Side-chain preferences of a nanobody against a putative pterin-4-alpha-carbinolamine dehydratase

A loop histidine, set beside a largely helical surface, distinguished the site examined on the target, a putative bacterial pterin-4-alpha-carbinolamine dehydratase. All structures and effects on binding were computed with a model, not measured.

The target sequence was: MTDLARQHCTSLPAGTPPLAIAQWQALQAQLDAAWQVVDGHHLRRAYRLPDFASGLALVNRIGALAEAEDHHPDLLLAWGRVEVTLWTHSVGGLSMNDFILAAHIDRLAP

The starting nanobody, numbered sequentially rather than by an antibody scheme, was: QVQLVESGGGLVQTGDSLRLSCAASGRTFSINFLGWFRQAPGKERELVAAILIIVDIAYYADFAKGRFTISRDNAKNMLYLRMSSLKPEDTAVYYCAAGLRLGKYHSVELYDYWGQGTQVTVSS

In the binder's CDR2, L52 rested on target A64, I54 on R61, V55 on R61 and L108, and Y59 on H8 and A68. In CDR3, L102 lay against target A64 and E67, and K104 formed a salt bridge with target D70. Each mutant carried replacements in the binder and was compared with its parent, the best design so far, termed the reference.

The first mutant combined I54V, at a contact with target R61, and L102M, at a contact with target A64 and E67. What the pair did, in essence, was reduce predicted binding. No reliable pose emerged, so the loss could not be traced to either the shorter valine or the more flexible methionine.

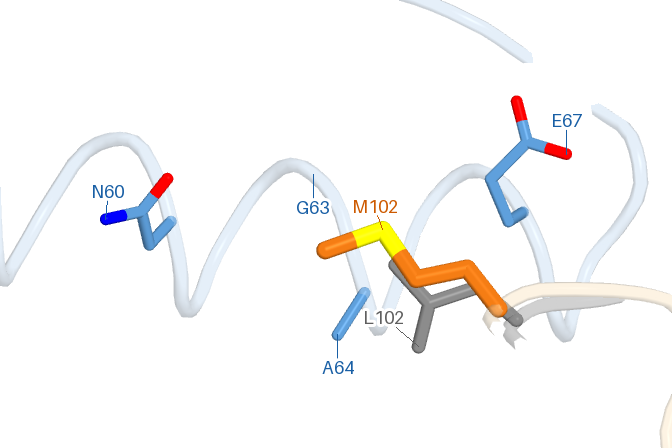
L102M is shown near target N60, G63, A64 and E67, with the old side chain gray, the new one orange and target residues blue. The close-ups each come from a single predicted structure, whose polar contacts are dashed; only those that persist from model to model count as bonds in the text.

Y59G and Y105L replaced two tyrosines, the first lying against target H8 and A68 and the second only grazing them. The predicted effect on the interaction was strongly unfavorable. The binder could not be placed with confidence; lost aromatic surface or a looser backbone at glycine may have contributed.

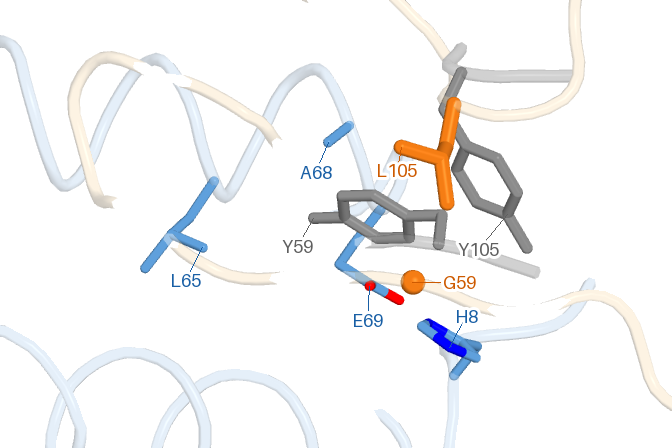
Y59G and Y105L are shown with target H8, L65, A68 and E69.

Y105R replaced the tyrosine that grazed target H8 and A68, and H106N a residue without steady target contact. Carrying both, the binder was predicted to interact more strongly, and it became the reference. R105 lay against both target residues, hydrogen-bonded to H8 and formed a backbone-to-backbone hydrogen bond with A68. Binder K104 lost its salt bridge but gained a backbone hydrogen bond with target E67. Since N106 remained unengaged, the arginine seemed the likelier contributor, although it was not tested alone.

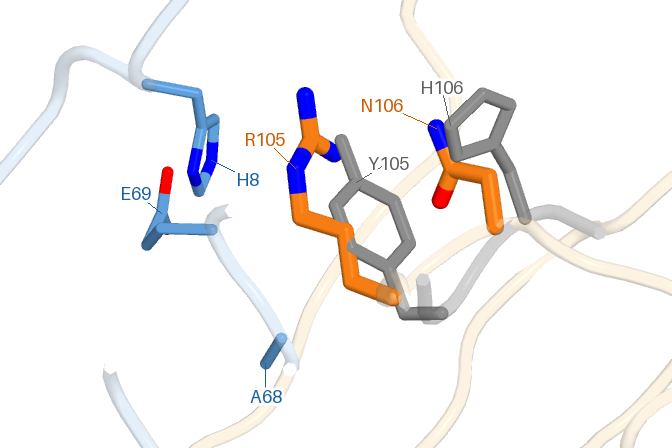
Y105R and H106N are shown with target H8, A68 and E69.

Y59F and R105S altered two residues that each touched target H8 and A68. Taken together, they appeared to disfavor modelled binding greatly. F59 kept both contacts, but S105 had no steady partner, and the backbone hydrogen bonds from binder G103 to target A68 and binder K104 to target E67 disappeared. This suggested that arginine had helped seat CDR3, though a role for the tyrosine hydroxyl remained possible.

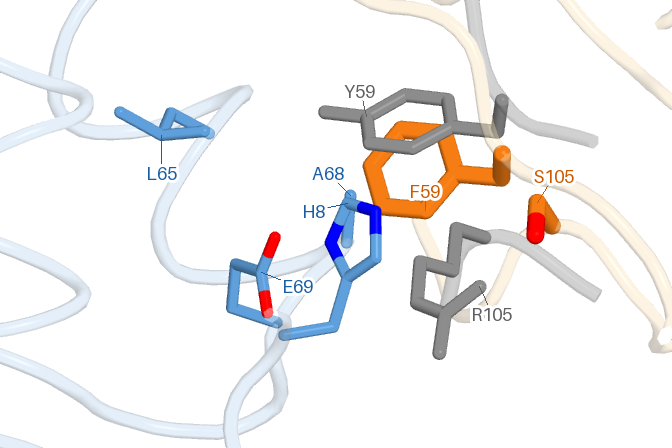
Y59F and R105S are shown with target H8, L65, A68 and E69.

L52E replaced the leucine on target A64, and Y59V the tyrosine on target H8 and A68. What they did was cut predicted binding sharply. The pose was uncertain, but burying a carboxylate against alanine and shortening the reach toward H8 could each have been costly.

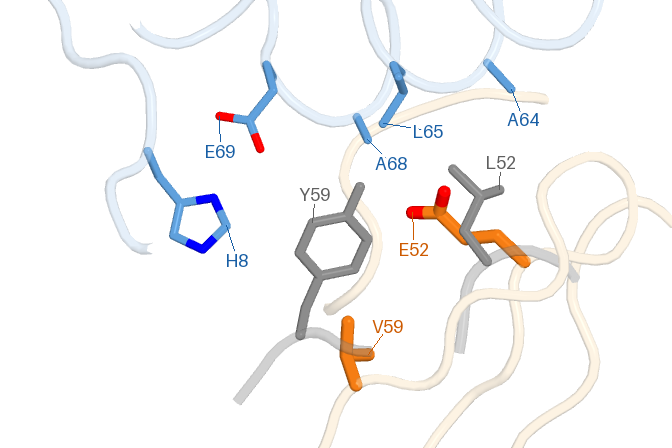
L52E and Y59V are shown with target H8, A64, L65 and A68.

G103P replaced the glycine whose backbone hydrogen-bonded to that of target A68. For the modelled interaction, the replacement was highly unfavorable. No dependable complex resulted. Proline lacks an amide hydrogen and restricts the backbone, so it may have prevented a loop shape available to glycine.

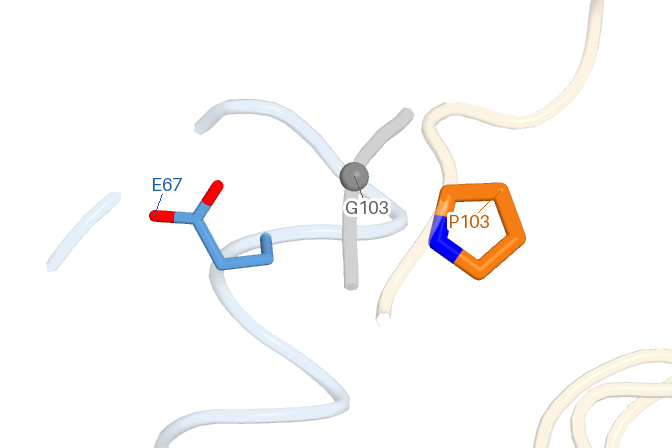
G103P is shown with target E67.

L52K and R105N changed the contact with target A64 and the hydrogen-bonding partner of target H8 and A68. Carrying them, the binder formed a far weaker predicted interaction than the reference. Its placement was unresolved; lysine plausibly suited the nonpolar contact no better than glutamate, and asparagine lacked the reach of arginine.

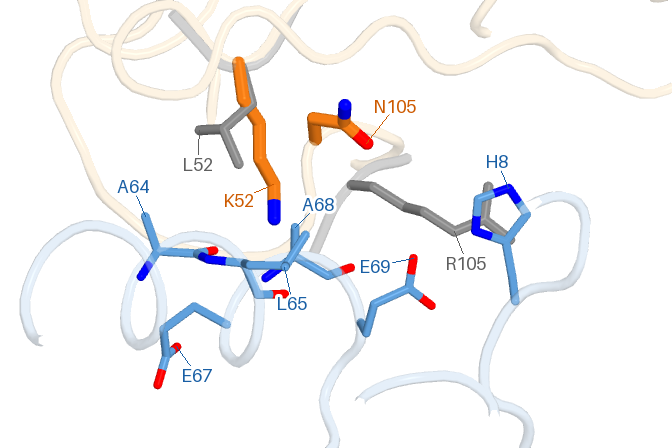
L52K and R105N are laid onto the earlier design's pose, near target H8, A64 and A68.

L102F enlarged the residue against target A64 and E67, while G103D replaced the glycine bonded to target A68. Jointly, they appeared to disfavor computed binding severely. Without a trustworthy pose, crowding by the ring and repulsion between aspartate and the nearby acidic target residues remained conjectures.

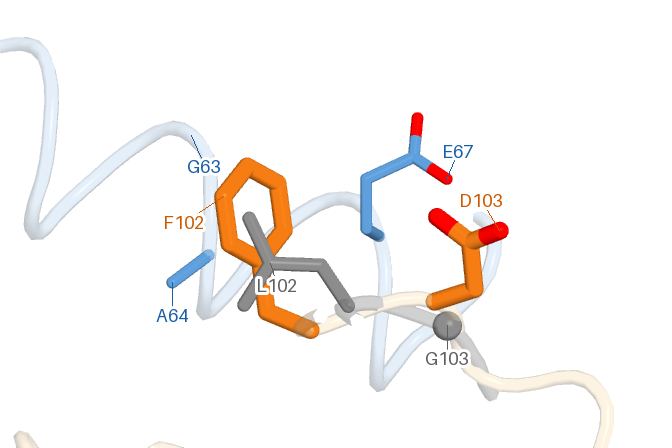
L102F and G103D are shown with target G63, A64 and E67.

I57F enlarged a CDR2 residue that had only brushed target L65. What it did was boost predicted binding, and it was carried into the reference. F57 lay against target L65, R107 and L108; binder L52 also reached L65, while Y59 lost contact with target A68. The ring probably covered a surface of leucine side chains and arginine methylenes that isoleucine had left largely open.

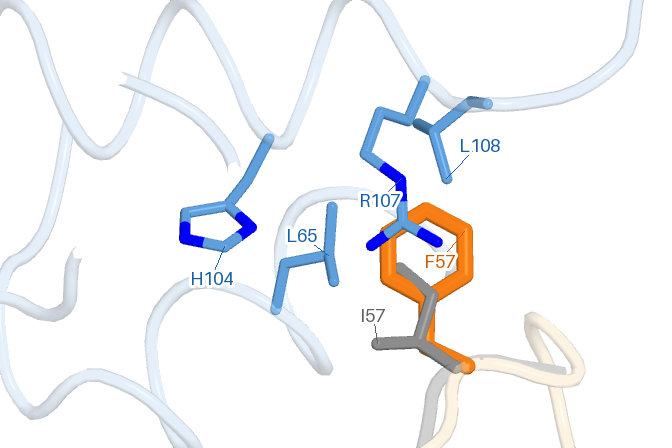
I57F is shown with target L65, H104, R107 and L108.

In CDR1, N32H replaced a residue with no steady target contact, and F33Y one that skimmed target A68. Their predicted effect on the interaction was favorable, and both joined the reference. Neither position changed its contacts, although binder F57 now also met target H104. The direct contacts did not explain the gain, which may have reflected a small shift in the neighboring loops.

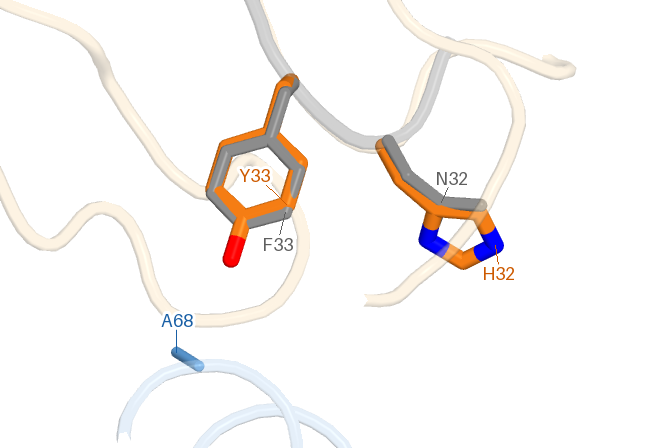
N32H and F33Y are shown with target A68.

L52T altered only the leucine resting on target A64. Carrying it, the binder was expected to interact far more weakly than the reference. Although no credible pose was obtained, this mutant isolated position 52, where threonine was probably too short and polar to preserve the hydrophobic contact.

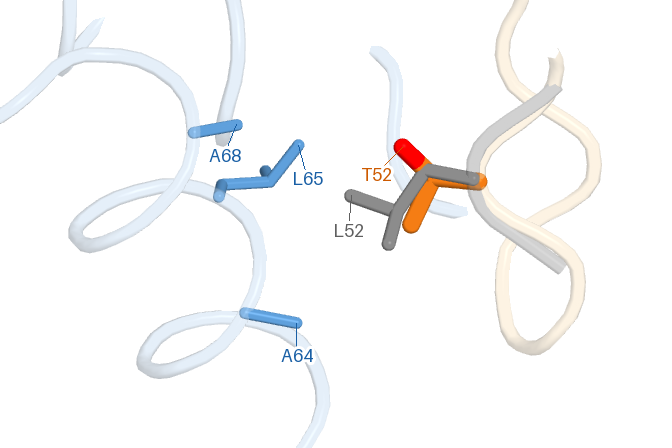
L52T is laid onto the earlier design's pose, near target A64, L65 and A68.

L52F changed the same contact with target A64, and V55E replaced the valine among target R61, L65 and L108. Taken as a pair, they appeared strongly to disfavor predicted binding. The complex was poorly defined. Phenylalanine may have been too bulky, and any attraction of glutamate to R61 may have been outweighed by placing a charge beside the target's leucines.

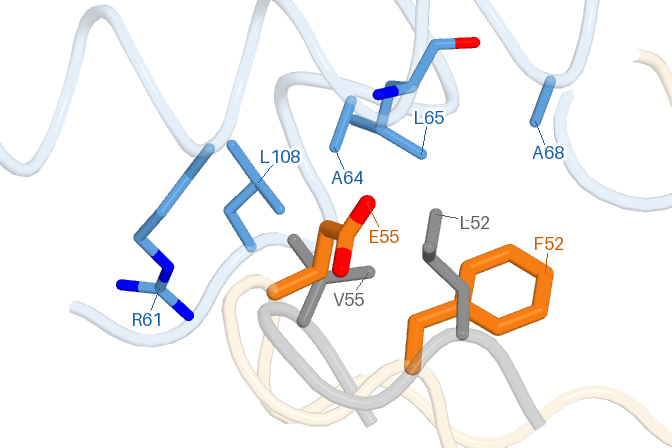
L52F and V55E are shown with target R61, A64, L65 and L108.

Y59W replaced the tyrosine on target H8, and G103D the glycine, by then only lightly touching target E67 and A68. What this combination did was lower computed binding steeply. No convincing arrangement was found. Both mutants containing G103D had thus fared badly, consistent with a preference for glycine, though neither isolated it.

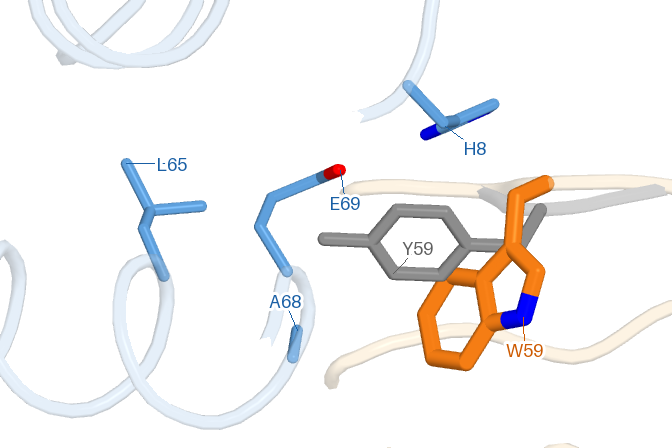
Y59W is laid onto the earlier design's pose, near target H8, L65, A68 and E69.

Y33N removed the ring that skimmed target A68. Its effect on the modelled interaction was unfavorable. N33 made no steady contact, and binder F57 lost target H104, suggesting that the ring at 33 had supported the interface indirectly.

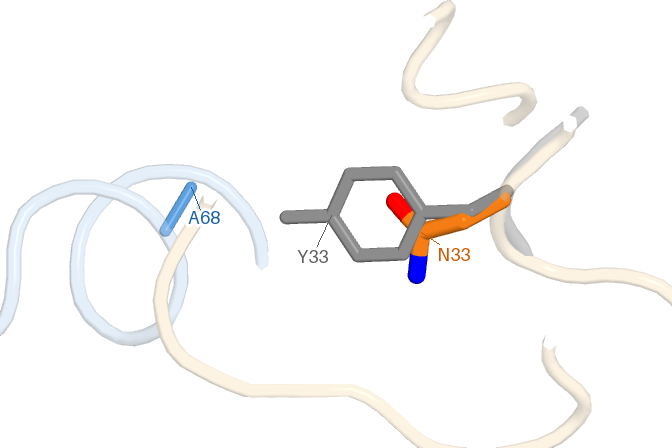
Y33N is shown with target A68.

I54W enlarged the residue against target N60 and R61, and R105T replaced the arginine bonded to target H8 and A68. With both, the binder's predicted interaction fell far below that of the reference. The new contacts could not be established. Every mutant lacking the acquired arginine had done poorly, but always alongside another replacement, here a possibly oversized tryptophan.

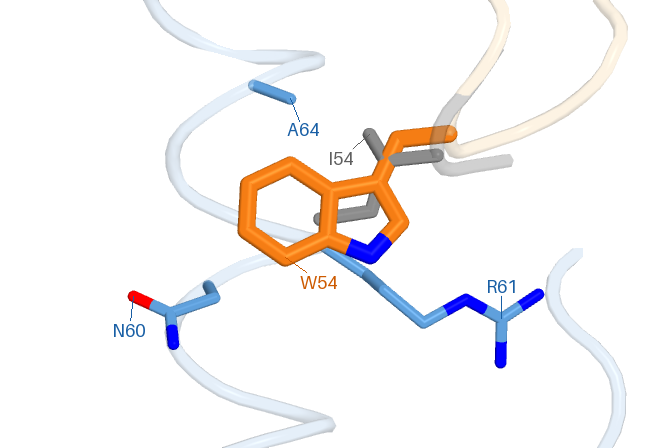
I54W is shown with target N60, R61 and A64.

F57Q replaced the ring spanning target L65, H104, R107 and L108, and K104N the lysine that touched target D70 and bonded to the backbone of E67. Together, they appeared to disfavor modelled binding heavily. No secure pose remained; loss of the nonpolar ring was a plausible cause, but could not be separated from loss of the lysine.

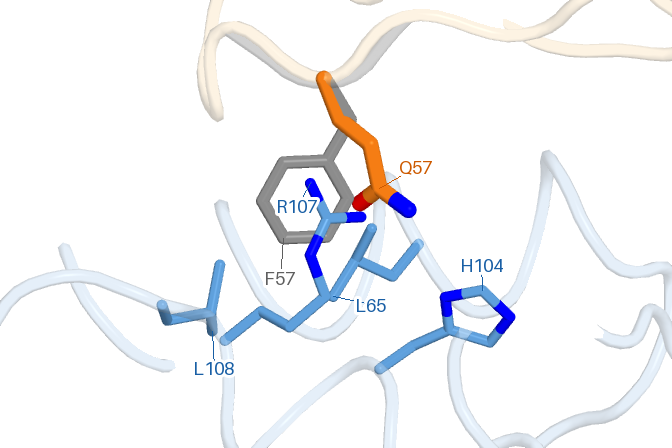
F57Q is laid onto the earlier design's pose, near target L65, H104, R107 and L108.

The best design carried N32H, F33Y, I57F, Y105R and H106N. It had a confidently modelled interface and was predicted to bind far better than the starting nanobody.

Its sequence was: QVQLVESGGGLVQTGDSLRLSCAASGRTFSIHYLGWFRQAPGKERELVAAILIIVDFAYYADFAKGRFTISRDNAKNMLYLRMSSLKPEDTAVYYCAAGLRLGKRNSVELYDYWGQGTQVTVSS

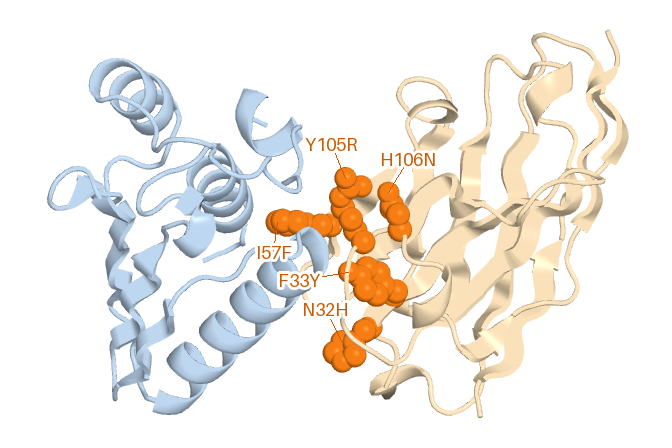
The whole final complex is shown with the target pale blue, the binder pale orange and side chains differing from the start as orange spheres.

Overall, the predictions favored a nonpolar CDR2 against the target's helices: leucine at binder position 52 over A64, and phenylalanine at 57 across L65, H104, R107 and L108. Aliphatic residues at 54 and 55 near target R61, and tyrosine at 59 on target H8, were also retained, though varied only in pairs. In CDR3, the favored arrangement placed leucine at 102 on target A64 and E67, glycine at 103, lysine at 104 beside target D70, and arginine at 105 reaching target H8, with backbone hydrogen bonds to E67 and A68. An aromatic residue at binder position 33 appeared to lend support. Single replacements argued against threonine at 52, proline at 103 and asparagine at 33. Paired ones argued, less directly, against charge at 52, 55 or 103, extra bulk at 52, 54 or 102, a polar residue at 57, and shorter side chains at 59 or 105.